Changing a minibinder against a DUF4440 domain protein

The target is a DUF4440 domain-containing protein from Bacteroidota. Its site spans a helical face around Arg and Lys side chains, an adjoining loop and several strands. The binder has 74 residues, with an N-terminal loop ahead of three helices. All structures and binding effects here are computed predictions, not experimental findings.

Target sequence: MIPKNYSCVATALLSLFLIHLSCSPPAPQIVASKPDMEAVKREIQAIETAFAAADNARDINALLAFYSDDAVAMGHGEPMAVGKAAIRKRMVEGFAKNVTGSTVEYHVIEVFGDESLITEIGKSKTKDISGAVTSTGKYMALWEKRDGKYLCIRDISNSDTKEN

Starting binder, the first baseline: RFFRQGLDDEAVKLADAVEDSDDDISDDERLDRLAELQIPAAQKELQKAIDSGAPPELIARIAQQISGLQGYLQ

Folding the sequences together gives this model.
């Protein structure tokens, strides 16, 4: 004389046991940490310093190496430059018109995103040969990690100087 | 980026003449002509800096910029 409800009690105990196991404090999980964004910011600043050095040397091939093959550059007062050939053309055209001895500096303000795709906001400072600041600007750049190296896939910039 | 920073008015006039040309030349030939316009102007500025006794680091900067433009033409 065993009540038919005895199997329901065993099922409830199993369910309670499973609920109890799920309520146990979980083992410390290795939570996928967010990227160390201060380290990323330092890395992007090192890239920008090298980019500025290539620009200041008028080294077009070194500058182009920072861009991906499918990059798009969006400069102030000009059409989109789609791909390295168009970006190279913009570099040559710009250098042909630049004041001799001028230099630029790039300063990272912030970075955000994940390890594979970083958005950068930065500012630029242009100096004449005497070291006097002649203009400032700002830019946004997208850096995608390809084969362990950040390449610029998109950038956009404009001058703070009003054109007449 | 700002590859067109601190524009030189005479350089702009010469560069625009090359860019607006209807010559039947390749894009690479047109870019070579643009780079060739800047080199003589930069060499003149280098000589001016030397003659005025500019600091050696400024002379080296102009020389480096000339070298960079010349490397493009190779």
């Amino acid at each position: 004389m065993i009540p038919k409800n005895y199997s329901c009690v065993a099922t409830a105990l199993l369910s309670l046991f499973l609920i109890h196991l799920s309520c146990s404090p979980p083992a410390p999980q290795i939570v996928a940490s967010k990227p160390d964004m201060e380290a990323v910011k330092r890395e992007i600043q090192a890239i920008e310093t090298a980019f500025a050095a290539a620009d200041n040397a008028r080294d077009i091939n070194a500058l182009l190496a920072f861009y991906s093959d499918d990059a798009v550059a969006m400069g102030h007062g000009e059409p989109m430059a789609v791909g390295k050939a168009a970006i190279r053309k913009r570099m040559v055209e710009g250098f042909a018109k630049n004041v001799t001895g001028s230099t630029v500096e790039y300063h990272v303000i912030e970075v955000f995103g994940d390890e594979s795709l970083i958005t950068e906001i930065g500012k630029s400072k242009t100096k004449d040969i005497s070291g006097a600041v002649t203009s400032t600007g700002k830019y946004m750049a997208l850096w995608e990690k390809r084969d362990g190296k950040y390449l610029c896939i998109r950038d956009i910039s404009n001058s703070d100087t009003k054109e007449n | 980026r700002f590859f067109r920073q601190g524009l030189d008015d005479e350089a702009v006039k010469l560069a625009d003449a090359v860019e607006d040309s209807d010559d039947d030349i390749s894009d690479d030939e047109r870019l070579d002509r643009l780079a060739e316009l800047q080199i003589p102007a930069a060499q003149k500025e280098l000589q001016k800096a030397i003659d005025s006794g500019a600091p050696p680091e400024l002379i080296a900067r102009i020389a480096q910029q000339i070298s960079g433009l010349q490397g493009y033409l190779q």

Logged R61K. Predicted affinity is maintained, and the baseline stays. In helix 3, binder Arg61 hydrogen bonds to the backbone of target Gly101 and packs against Gly101 and Thr103. Lysine keeps only the Thr103 contact, so that hydrogen bond seems dispensable.

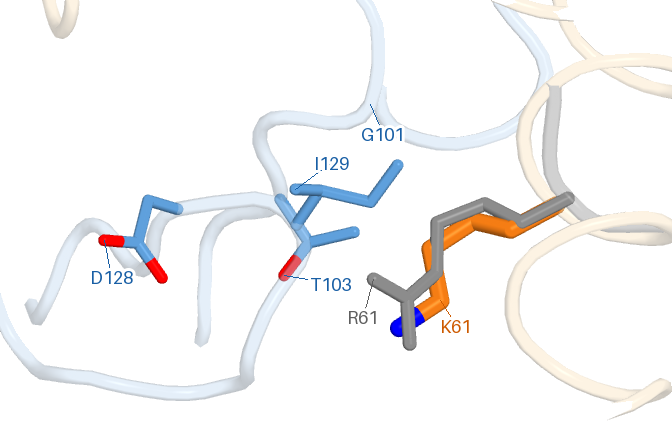
R61K near target Gly101 and Thr103, with the old side chain gray, the new one orange and target residues blue. Only one of the repeated predictions is pictured each time, with dashes for its possible hydrogen bonds; some don't hold up in repeat predictions, and the text doesn't count them.

Assessed F3T; the binder is predicted to perform like the baseline, which stands. In the N-terminal loop, Phe3 rests against target Phe51, Leu63 and Met91, while the small, polar threonine finds no lasting contact. Binder Phe2 picks up Met91, perhaps compensating.

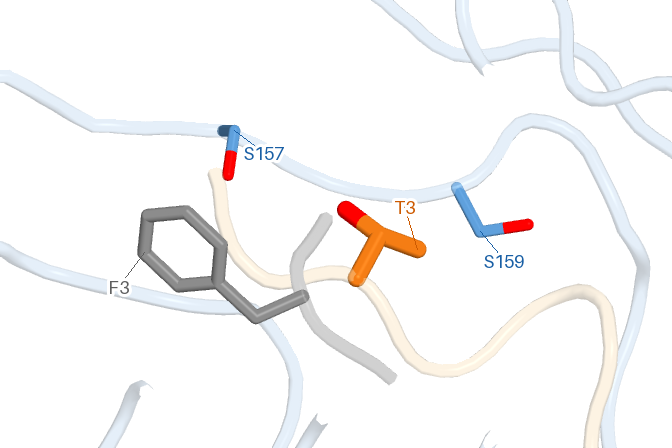
F3T beside target Ser157 and Ser159, with the old binder laid onto the new pose.

Honestly, the F2D/G6Q/D28E/Q38Y mutant looks like a large step backward in the model, and is dropped. The binder adopts a different pose. Gone are Phe2's packing on target Ser157 through Ser159, Gly6's backbone pairing with Val99 and Asp28's salt bridge to Arg88. Binder Tyr38 still touches target Ala96 but lacks glutamine's hydrogen bond to the Asn98 backbone. No single change can be blamed.

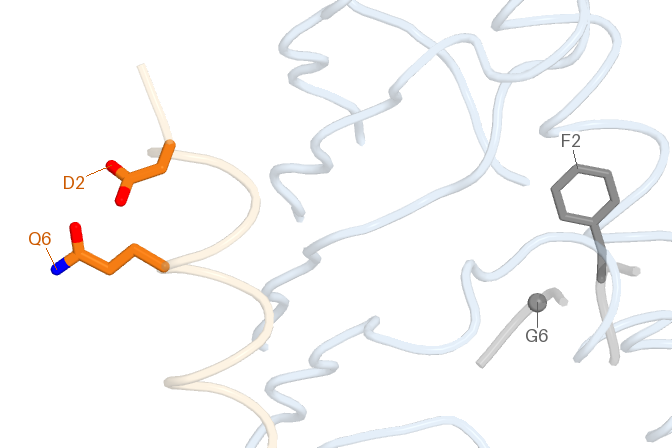
F2D and G6Q, with the old binder laid onto the new pose and no target residue close enough to draw.

Logged V12I/D28F. Predicted affinity worsens, so neither is kept. In helix 1, Val12 leans on target Lys97, and the larger isoleucine loses that contact. In helix 2, phenylalanine cannot replace Asp28's salt bridge to target Arg88. A new bridge from binder Asp27 to target Lys89 apparently falls short of making up the losses.

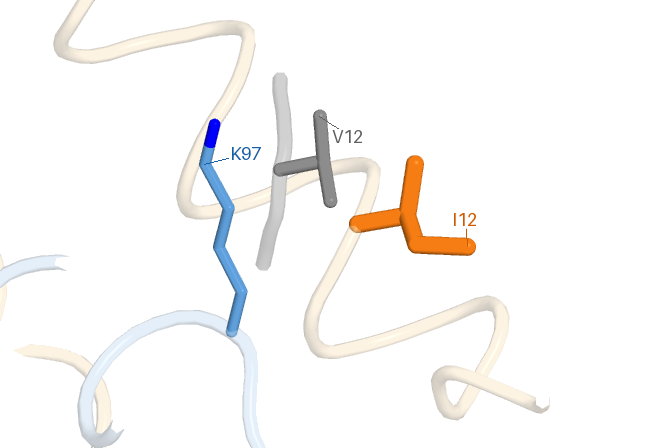
V12I next to target Lys97.

Assessed R1L/L31M/I62Q/Q65E; the binder is predicted to underperform the baseline by a wide margin, and is set aside. Leu1 finds hydrophobic company, including target Tyr67 and Trp143, but forfeits arginine's salt bridges to Glu48 and Asp155. Binder Met31 loses target Lys89, and Gln62 loses Thr100. Glu65 gains a salt bridge to target Arg58 while giving up hydrogen bonds to the Asn56 and Ser102 backbones. The pose also shifts, leaving the cause unresolved.

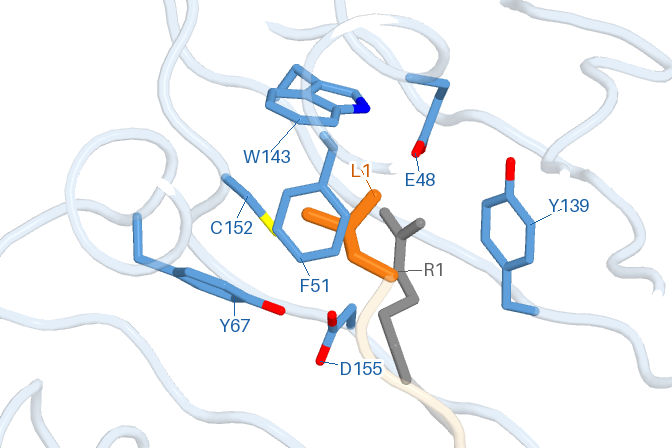
R1L among target Glu48, Phe51, Tyr67, Trp143 and Asp155.

Honestly, the L7K mutant looks like a wash in the prediction, and the baseline holds. Loop residue Leu7 lies against target Lys97, whereas lysine only grazes Lys97 and Val99. Binder Phe3 leaves its hydrophobic patch as Phe2 settles against target Tyr67, Ile87 and Arg90, which suggests the loop has comparable alternative arrangements.

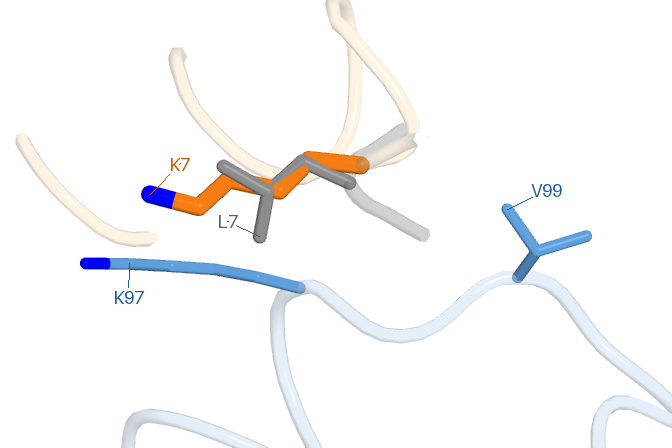
L7K near target Lys97 and Val99.

Logged F3V/D8P/D16E/I62Y. Predicted affinity drops, and the set is discarded. Val3 touches target Ser159 instead of the hydrophobic patch. Proline has no backbone NH, and Pro8 loses the backbone pairing with target Lys97. Glu16 loses aspartate's salt bridge to the same lysine, and binder Gly6 unpairs from Val99. Tyr62 adds contact with target Gly101, but the loosened hold on this stretch plausibly matters more.

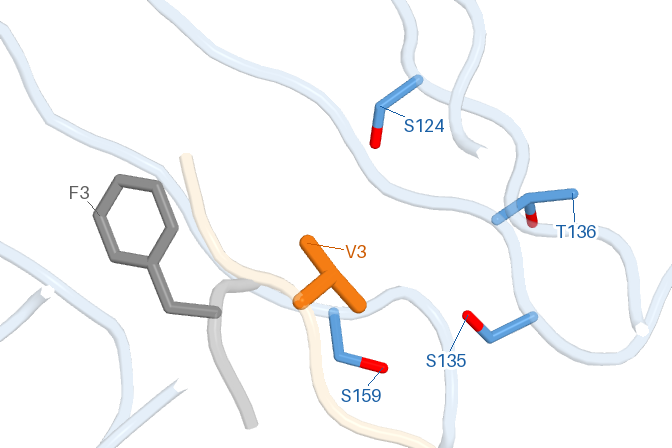
F3V near target Ser124, Ser135 and Ser159, with the old binder laid onto the new pose.

Assessed E19I; the binder is predicted to outperform the baseline and replaces it. In helix 1, Glu19 forms a salt bridge with target Lys97 but also sits close to the like-charged Glu93. Isoleucine gives up the bridge and still packs on Glu93, so relief of repulsion is the likely benefit. Binder Ala15 gains contact with target Ala96, while Phe3 slips off its patch and Phe2 reaches Met91.

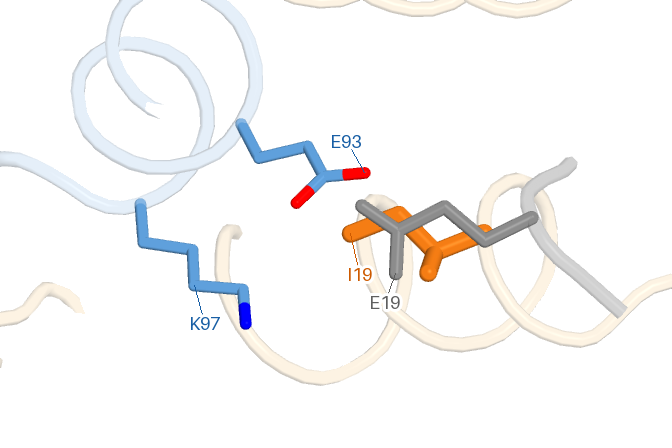
E19I beside target Glu93 and Lys97.

Honestly, the R61H/Q65Y mutant looks like a major step backward computationally, and goes no further. In the baseline, these helix 3 residues hydrogen bond to the target backbone at Asn56, Gly101 and Ser102. Rigid rings may fit poorly there, but the model cannot place this mutant reliably, so its contacts offer no explanation.

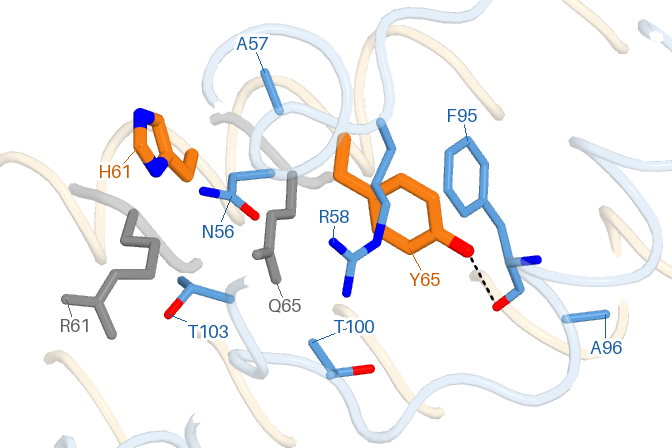
Q65Y and R61H near target Asn56, Arg58, Thr100 and Thr103.

Logged Q65N. Predicted affinity worsens sharply, and glutamine stays. Asparagine offers the same amide on a side chain one carbon shorter. It still bonds to the backbones of target Asn56 and Gly101 but loses the Ser102 bond and the packing on Gly101. This lone change suggests that glutamine's reach is needed to tie these target segments together.

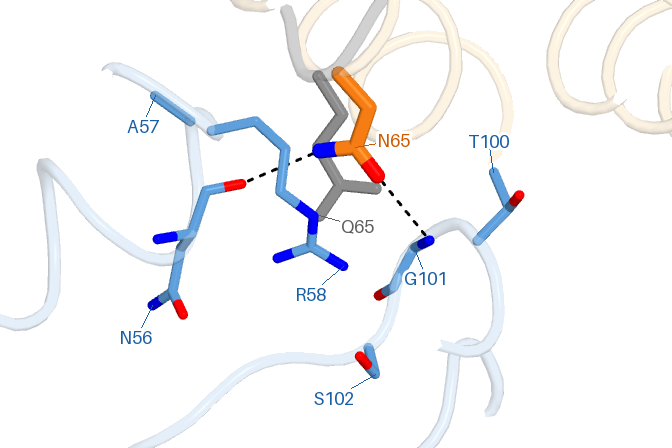
Q65N among target Asn56, Arg58, Gly101 and Ser102.

Assessed F3L; the binder is expected to bind about as well as the baseline, which is retained. Phe3 has no stable target contact in this baseline, so there is probably little to lose. Leucine touches target Asn158, and the backbone of binder Arg1 gains a hydrogen bond to Tyr106.

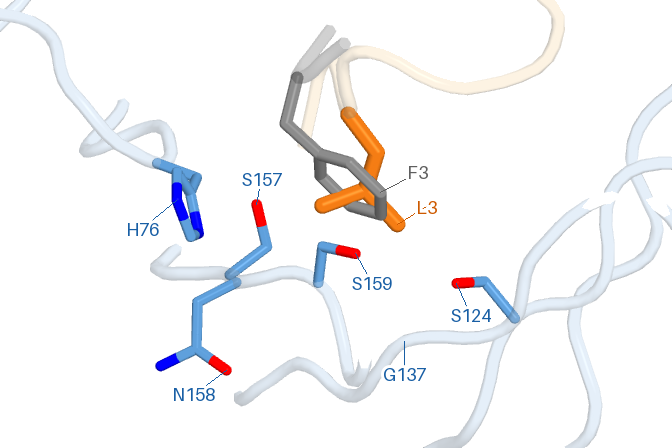
F3L near target Ser157, Asn158 and Ser159.

Honestly, the F2D/L7P/D27E/Y72F mutant looks like an improvement in the model, and becomes the baseline. Asp2 gives up phenylalanine's packing on target Arg90 and Met91, and binder Phe3 returns to Phe51 and Leu63, as if the two rings had been competing. Pro7 only brushes target Lys97 and Val99. The longer Glu27 packs against Lys89, and Phe72 adds Arg88 to its contacts with Ile60 and Val92. Credit cannot be divided, though F2D's earlier appearance in a poor mutant clearly does not rule it out.

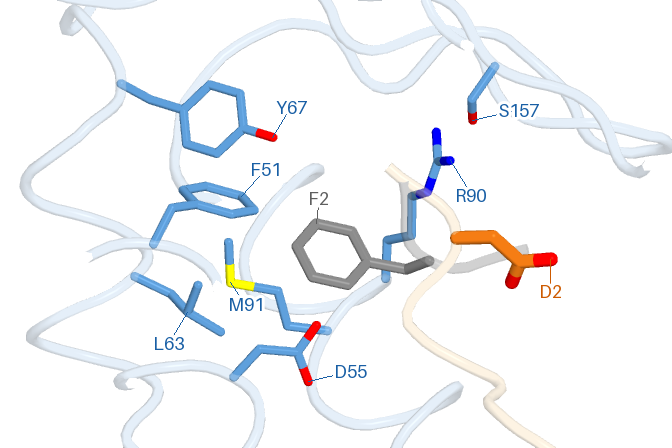
F2D with target Phe51, Arg90, Met91 and Ser157.

Logged L34I. Predicted affinity falls steeply, so leucine remains. In helix 2, Leu34 lies across target Val92, Glu93 and Ala96. Isoleucine branches closer to the backbone and loses Glu93, and the binder's loop contacts rearrange around Phe3 and Gln5. Shape appears to matter, although these modest differences do not fully explain so large a drop.

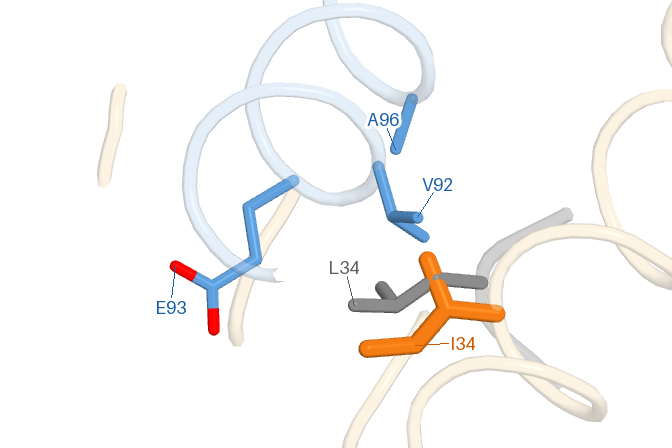
L34I against target Val92, Glu93 and Ala96.

Assessed R61E/Q64M/L69F/F72A; the binder is predicted to fall far below the baseline, and is not carried forward. All these changes lie in helix 3. Glu61 loses target Gly101 and hardly reaches Thr103, while Met64 keeps Ala57. Phe69 trades Arg58 for Val92, Phe95 and Ala96. Ala72 still touches Ile60 but no longer packs on Arg88 or Val92. Removing that ring may be costly, but its effect is not isolated.

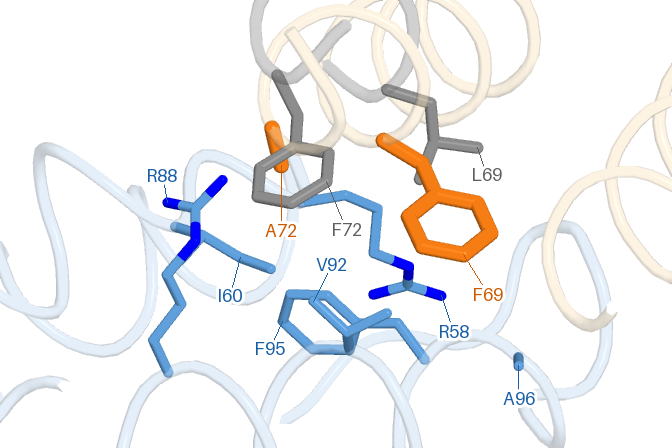
L69F and F72A near target Arg58, Ile60, Arg88, Val92 and Phe95.

Honestly, the R4N/G6S mutant looks like an improvement by prediction, and is the new baseline. Asn4 keeps target Gly94 and loses Lys97, taking a positive charge away from that lysine. Ser6 preserves the backbone pairing with target Val99 and adds a backbone hydrogen bond to Asn98. Binder Asp2 now bonds to Ser157 and the His76 backbone, though Gln5 loses its bonds to Asp55 and Ser102. The loop may be better seated, through either change or both.

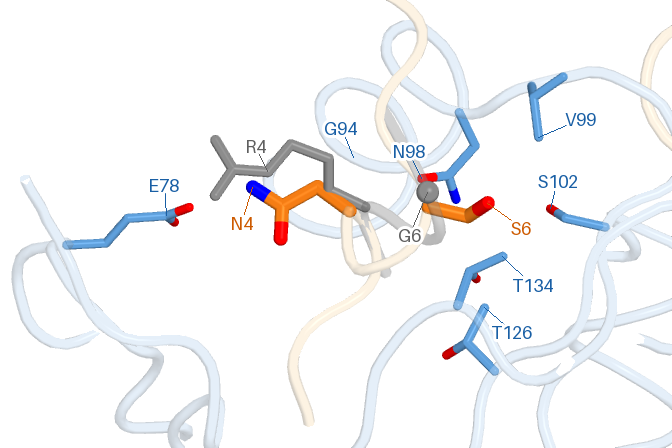
G6S and R4N near target Gly94, Asn98 and Val99.

Logged F3L/E45S. Predicted affinity worsens, and both changes are dropped. Here Phe3 nestles among target Phe51, Leu63, Arg90, Met91 and Phe95, and leucine abandons them for Asn158. In helix 2, Ser45 keeps glutamate's contact with target Thr100. F3L was neutral when Phe3 was disengaged, so losing a well-seated ring is the likelier cause, though E45S may contribute.

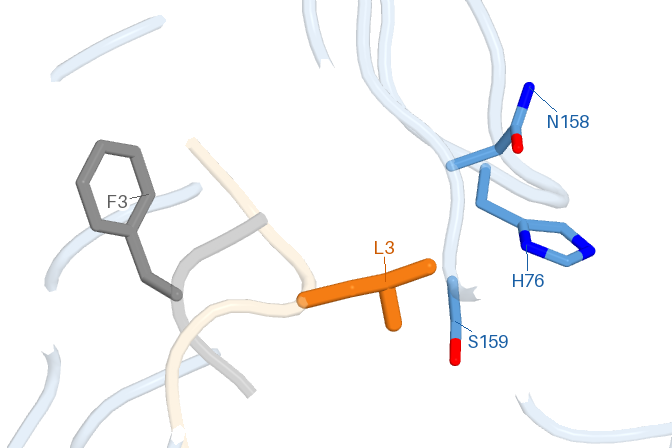
F3L near target His76, Asn158 and Ser159, with the old binder laid onto the new pose.

The best design carries F2D/R4N/G6S/L7P/E19I/D27E/Y72F. It is predicted to bind far better than the starting binder, with a confidently modelled interface.

Final sequence: RDFNQSPDDEAVKLADAVIDSDDDISEDERLDRLAELQIPAAQKELQKAIDSGAPPELIARIAQQISGLQGFLQ

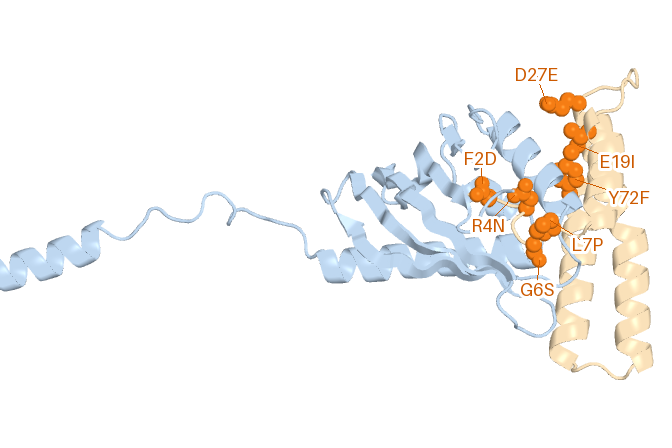
The whole final complex, with the target pale blue, the binder pale orange and side chains that differ from the start as orange spheres.

The predictions most clearly favor glutamine at binder position 65, reaching the target backbone at Asn56, Gly101 and Ser102, and leucine at 34, lying over Val92, Glu93 and Ala96. Even close substitutes fare much worse. At position 19 they favor a nonpolar side chain over an acid beside target Glu93.

With less certainty, since the evidence comes from combined changes, they favor binder Arg1 between target Glu48 and Asp155, Asp16 against Lys97, Asp28 against Arg88, and an aromatic ring at 72 over Ile60 and Val92. The preferred loop has small polar residues at 2, 4 and 6, backbone pairing with target Lys97 and Val99, and Phe3 in the patch around Phe51, a ring that seems to matter only once the loop seats it well. Position 7 is tolerant, and 61 accepts lysine. The things to avoid are like charges side by side, shortening Gln65, moving the branch of Leu34, and sets of changes that break the salt bridges or the loop's backbone pairing.